Student: The target is bacterial peptide deformylase, with this sequence: MAVREVLVYPDPVLKEISEDVTELNDKIKQVIEDLKDTMESSSHSVGIAAPQIGELYRIIAIDPGKNPKCGQSHGRQIMINPVILKWEGITPFREGCMSVPDYTGNVNRARKILVQYMDENLEEKVIETEGFEAILIQHESDHLDGVLFIDRVISRRTDLFRRKKYK

The starting binder is: MSNEEILEIVRLFADVIFKIKIYGRLVRESKKRGLSRHDYYVEQYELDKRIYREQVAEVVAKMNEDDRRRFLKMLRKL

Tutor: The structures here are models, so every effect on binding is a prediction rather than a measurement.

Student: Tell me whether E8Y affects how the binder binds the target.

Tutor: It seems to: predicted binding improves greatly. With Glu8 in its first helix, the binder has no reliable placement. Tyr8 rests against the target's loop residues Gly89 and Ile90, whose nonpolar surface plausibly suits a ring better than a carboxylate. This becomes the current lead.

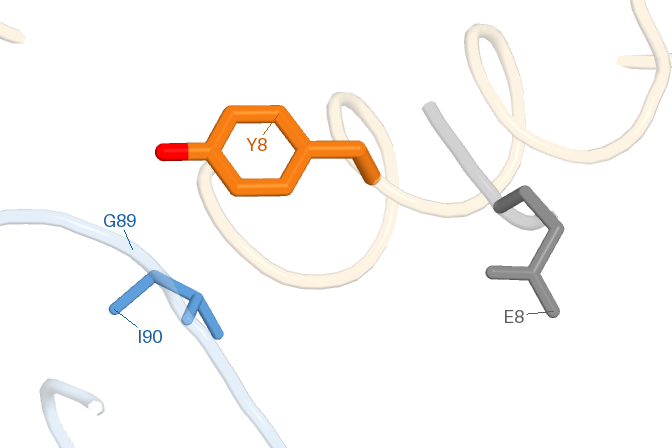
E8Y beside the target's Gly89 and Ile90, with the old side chain gray, the new one orange and target residues blue. Dashes in these pictures mark polar contacts in a single prediction; the description keeps to bonds found in a majority of the models.

Student: Does E29G+L78A favour binding or disfavour it?

Tutor: It strongly disfavours it in the prediction, and the binder loses its defined position. Its Glu29 grazed the target's Ile17, and its terminal Leu78 lay against the target's Ile154. Both side chains shrink, and glycine may loosen the first helix, but their effects can't be separated.

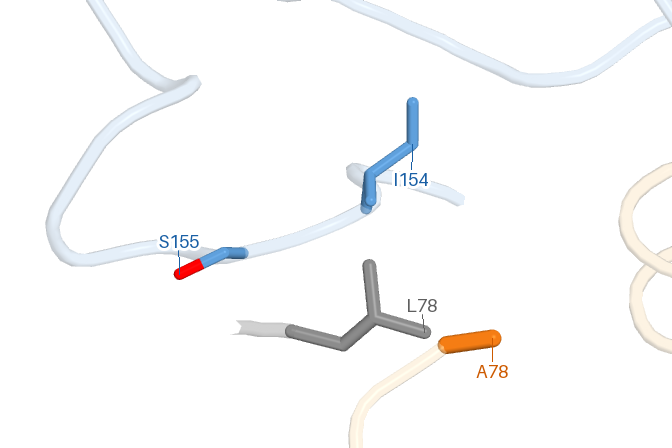
L78A overlaid on the earlier pose, near the target's Ile154 and Ser155.

Student: Evaluate Y8H+L78A against the current lead.

Tutor: It probably underperforms. Neither His8 nor Ala78 keeps a steady hold on the target. The binder's Arg11 also leaves the target's Pro92, and its Asp15 leaves Ile90, although its Ile22 settles against Val147. The smaller replacements may cover too little nonpolar surface.

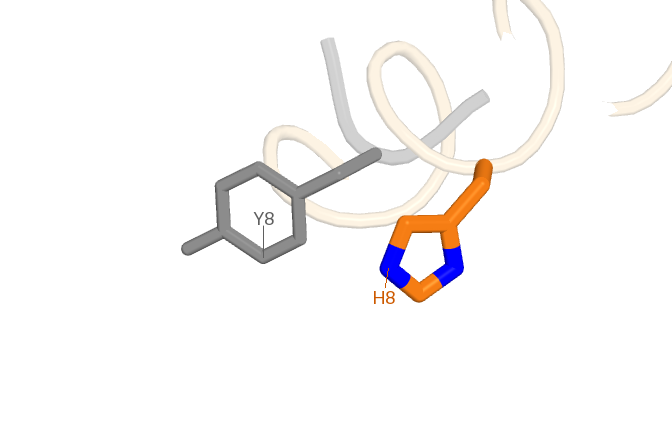
Y8H, with no target residue near enough to draw.

Student: Describe the predicted binding consequence of K77T.

Tutor: Decline. Lys77, in the binder's third helix, only brushed the target's Ser155 and Thr158, and Thr77 makes no lasting contact. The binder's Ile22 gains the target's Val147, but its Tyr8 and Arg11 lose contacts along the loop from Gly89 to Pro92. That suggests a shifted fit, which the local change doesn't readily explain.

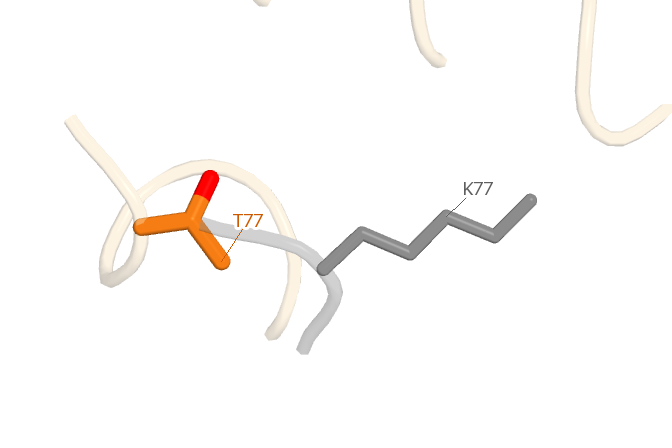
K77T, with no target residue within drawing range.

Student: Is complex formation favoured or disfavoured by F18V+Y40F+Y41F?

Tutor: Disfavoured, the model suggests. The binder's Phe18 covered the target's Val147, Asp151 and Arg152, while Val18 reaches only Arg152. In the second helix, Phe40 has a fainter contact with the target's Val83, and Phe41 lacks the hydroxyl that hydrogen-bonded to Asp145. The binder's Tyr8 and Arg11 lose contacts too, and gains by its Ile22 and Arg25 apparently don't compensate.

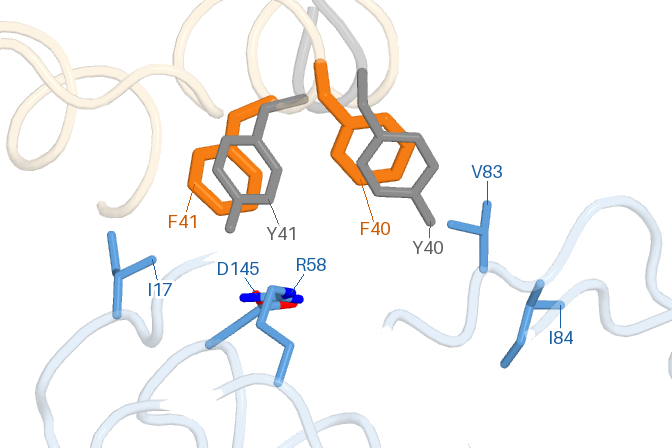
Y40F and Y41F among the target's Ile17, Arg58, Val83, Ile84 and Asp145.

Student: Tell me whether R37Q affects binding.

Tutor: It seems to: predicted binding weakens sharply, leaving no dependable pose. Arg37, in the binder's second helix, formed a salt bridge with the target's Asp20 and lay against its Arg58 despite their like charges. Neutral glutamine cannot form that bridge, so the charge pair is probably an anchor.

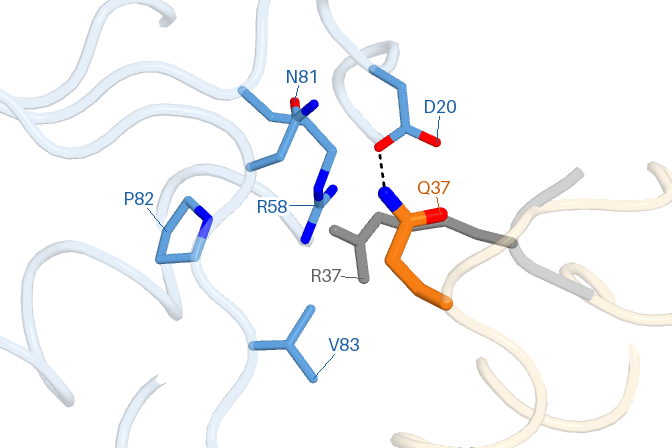
R37Q near the target's Asp20, Arg58 and Val83.

Student: Does R11V+L12V+L26I favour binding or disfavour it?

Tutor: It heavily disfavours it in the model, which no longer settles on a placement. The binder's Arg11 lay along the target's Ile90 and Pro92, its Leu12 against Trp87, and its Leu26 against Ile17 and Asp145. The replacements all branch close to the backbone, which may cost both reach and stability in the first helix.

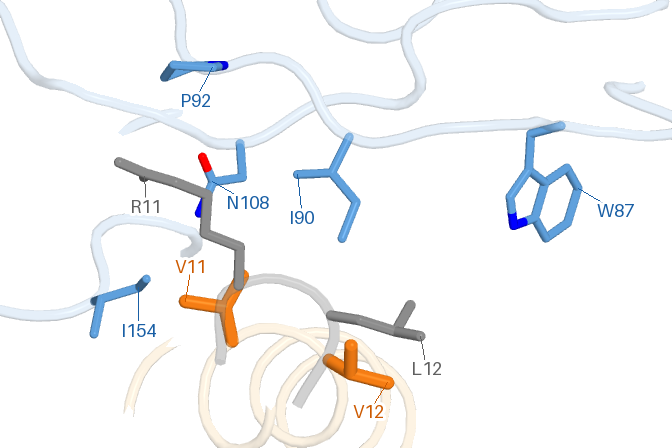
R11V and L12V near the target's Trp87, Ile90 and Pro92.

Student: How does Y8E+D15E+Y41H compare with the current lead?

Tutor: It probably underperforms by a wide margin, and its position becomes uncertain. The binder gives up the Tyr8 ring that helped earlier. It also lengthens Asp15, which formed a salt bridge with the target's Arg152, and replaces Tyr41, which hydrogen-bonded to the target's Asp145. Reversing E8Y might suffice, so the other substitutions can't be judged.

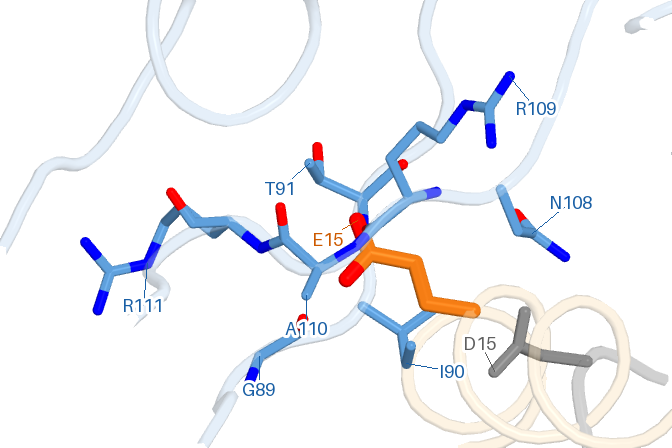
D15E overlaid on the earlier pose, near the target's Gly89, Ile90 and Asn108.

Student: What is the expected binding consequence of F18L+I22K?

Tutor: Decline, and a steep one, with no trustworthy pose. The binder loses the Phe18 ring from the target's Val147, Asp151 and Arg152. Its Ile22 only skimmed Val147, but lysine there may bring an unwelcome positive charge near the target's Arg152. Either substitution could be responsible.

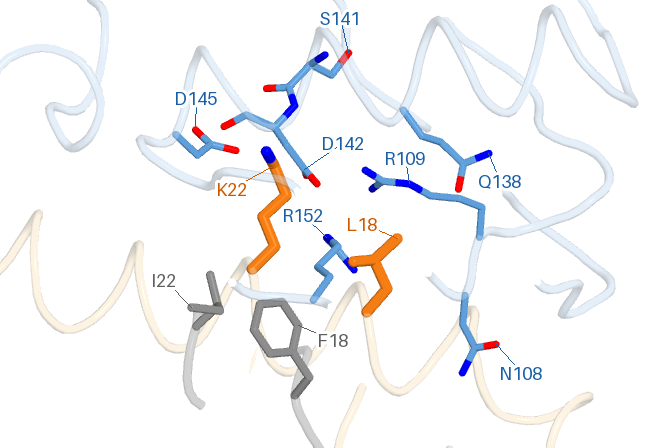
F18L and I22K overlaid on the earlier pose, near the target's Asp142, Asp145 and Arg152.

Student: Is complex formation favoured or disfavoured by Y8S+E65P?

Tutor: Strongly disfavoured in the prediction, with no clear placement left. Serine at binder position 8 is probably too small to cover the target's Gly89 and Ile90. The binder's Glu65 had no stable contact, though proline could affect the third helix, so the cause remains uncertain.

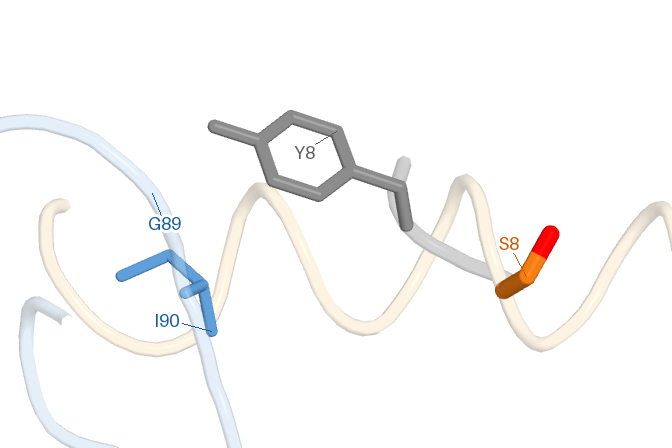
Y8S overlaid on the earlier pose, beside the target's Gly89 and Ile90.

Student: Tell me whether F18R affects binding.

Tutor: It doesn't appear to: predicted binding stays about level. The binder's Arg18 gives up the target's Val147 and Asp151, keeps Arg152, reaches Ile154 and hydrogen-bonds to the backbone of Val153 and Ile154. The binder's Ile22 gains contacts while its Tyr8 and Arg11 lose some. The changes seem to cancel, and the current lead keeps Phe18.

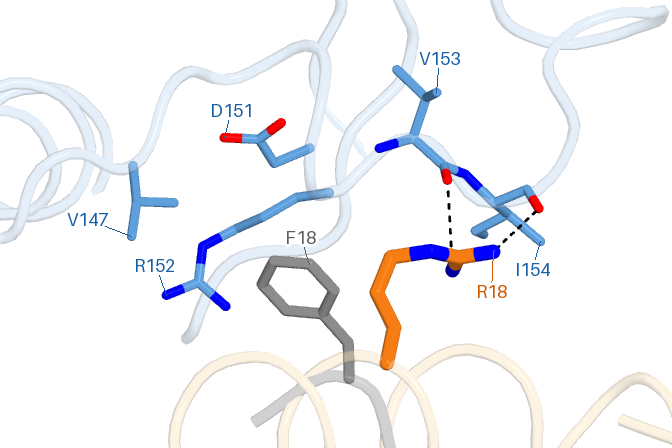
F18R among the target's Val147, Asp151, Arg152, Val153 and Ile154.

Student: Does Q55E+L78Q favour binding or disfavour it?

Tutor: It favours it, by prediction, and both substitutions join E8Y in the current lead. Binder position 55 has no steady contact before or after, and Gln78 lies against the target's Ile154 as leucine did. The contacts don't explain the gain, but they show that a polar residue can fill this terminal spot.

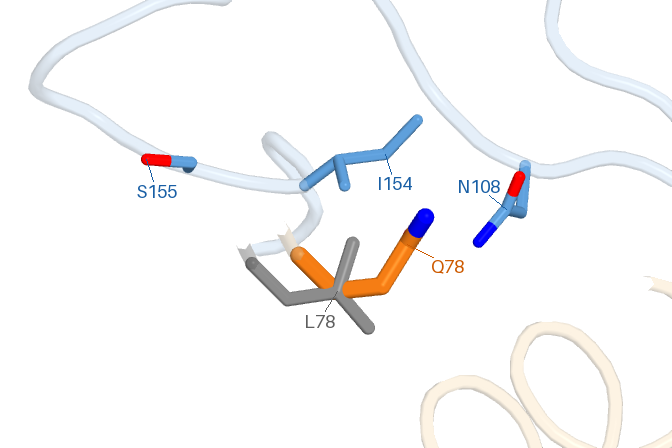
L78Q near the target's Asn108, Ile154 and Ser155.

Student: Evaluate E29I+I51L+Y52L against the current lead.

Tutor: It probably falls far short. The binder's Ile29 meets the target's Ile17 more fully than glutamate did, its Leu51 keeps the contact with Trp87, and position 52 stays off the interface. Nothing there accounts for the drop, though the binder's own fold might be affected.

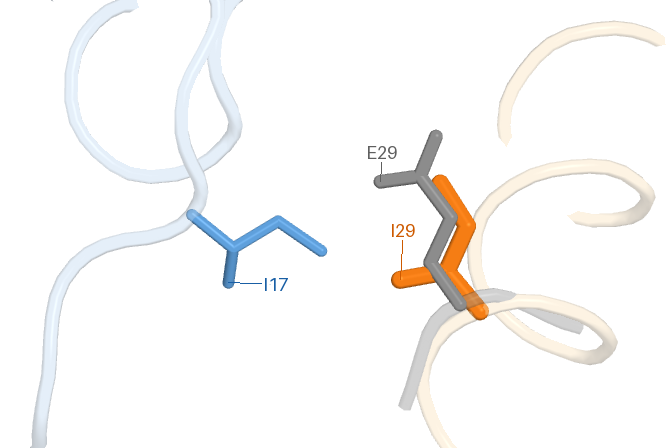
E29I beside the target's Ile17.

Student: Give me a verdict on the predicted binding consequence of A14L+L35E.

Tutor: Decline, a large one, and the pose becomes unreliable. The binder's Ala14 just touched the target's Asn108, so leucine may crowd that spot. Leu35, in the loop after the binder's first helix, sat against the target's Ile17, a nonpolar partner poorly suited to glutamate. Either change, or both, may matter.

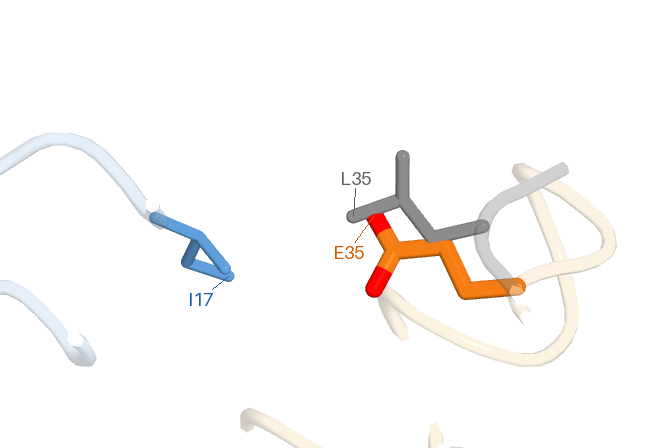
L35E beside the target's Ile17.

Student: Is complex formation favoured or disfavoured by I51L alone?

Tutor: Neither; it looks essentially unaffected in the model. Both side chains lie against the target's Trp87 from the binder's second helix, and they are alike in size and hydrophobicity. So I51L by itself is unlikely to explain the drop with E29I+I51L+Y52L. The current lead retains Ile51.

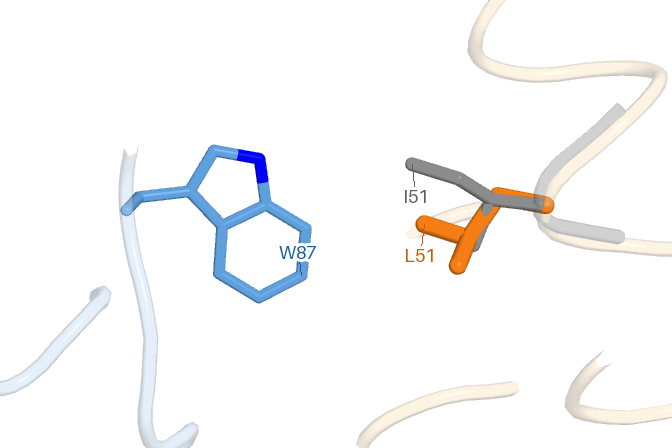
I51L beside the target's Trp87.

Student: Tell me whether F13A+Y40V+D48A affects binding.

Tutor: It seems to: predicted binding improves greatly, and all three enter the current lead. Binder position 13 stays off the interface, Val40 keeps the contact with the target's Val83, and Ala48 newly grazes Trp87. The binder's Leu12 moves from Trp87 to Ile90, its Tyr8 leaves Gly89, and its Lys19 meets Trp87, though near the like-charged Arg152. Smaller side chains may let the helices seat better, but no single substitution can take the credit.

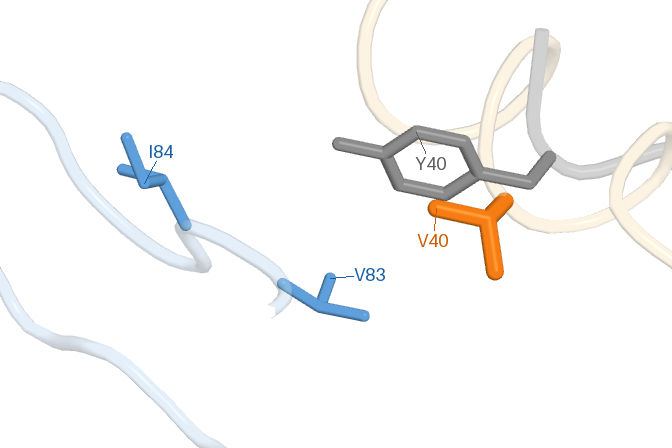
Y40V near the target's Val83 and Ile84.

Student: Does R11H+V40L favour binding or disfavour it?

Tutor: It disfavours it, according to the model. The binder's His11 keeps the target's Ile90 and Asn108 but trades Pro92 for Ile154. Its Leu40 still meets Val83, while its Gln44 loses Trp87. The bulkier leucine may nudge the second helix, although the histidine could equally be responsible.

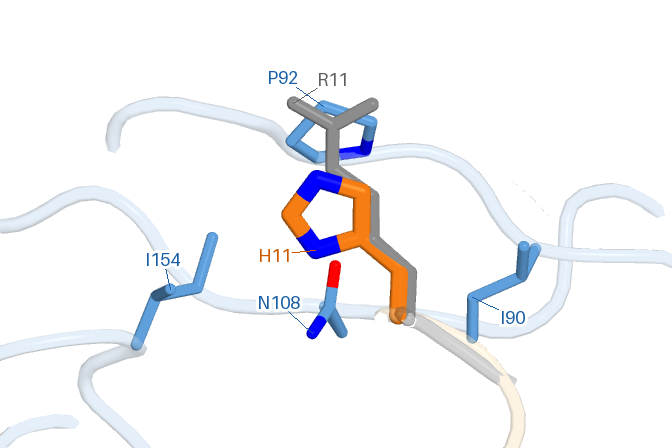
R11H among the target's Ile90, Pro92, Asn108 and Ile154.

Student: Which design comes out best overall?

Tutor: The one carrying E8Y+F13A+Y40V+D48A+Q55E+L78Q, which has a confidently modelled interface and is predicted to bind far better than the start: MSNEEILYIVRLAADVIFKIKIYGRLVRESKKRGLSRHDVYVEQYELAKRIYREEVAEVVAKMNEDDRRRFLKMLRKQ

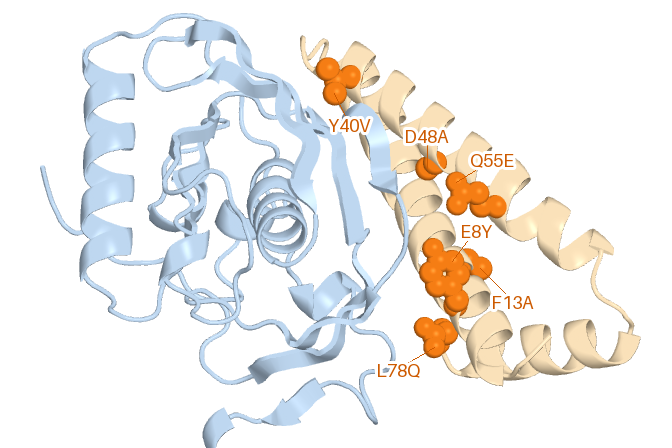
The final complex, with the target pale blue, the binder pale orange and side chains that differ from the start as orange spheres.

Student: So what does this target want from a binder?

Tutor: The predictions favour broad nonpolar coverage held by a few polar anchors. From the binder's first helix, Tyr8, Arg11, Leu12 and Asp15 gather around the target's Ile90, and tyrosine at position 8 is the clearest single gain. Asp15 also pairs with the target's Arg152. Position 18 seems to suit a large side chain, with phenylalanine and arginine doing about equally well.

The binder's Leu26, Glu29 and Leu35 cover the target's Ile17, while its Lys19, Tyr23, Gln44, Leu47 and Ile51 surround Trp87. Leucine also serves at position 51.

The best-supported polar anchor is the binder's Arg37, paired with the target's Asp20. Hydrogen bonds also link binder Ser36 to Asp20, Tyr41 to Arg58 and Asp145, Gln44 to the Ile84 backbone, and Gln78 to Asn108. Compact Val40 against the target's Val83, with alanines at binder positions 13 and 48, is favoured as a set.

The predictions argue against neutralising the binder's Arg37, returning glutamate to position 8, or putting threonine at 77. Less certainly, because these came in combinations, they discourage small residues at 8, 18 or 78, valine at 11 and 12, a charge at 35, and losing the Tyr41 hydroxyl.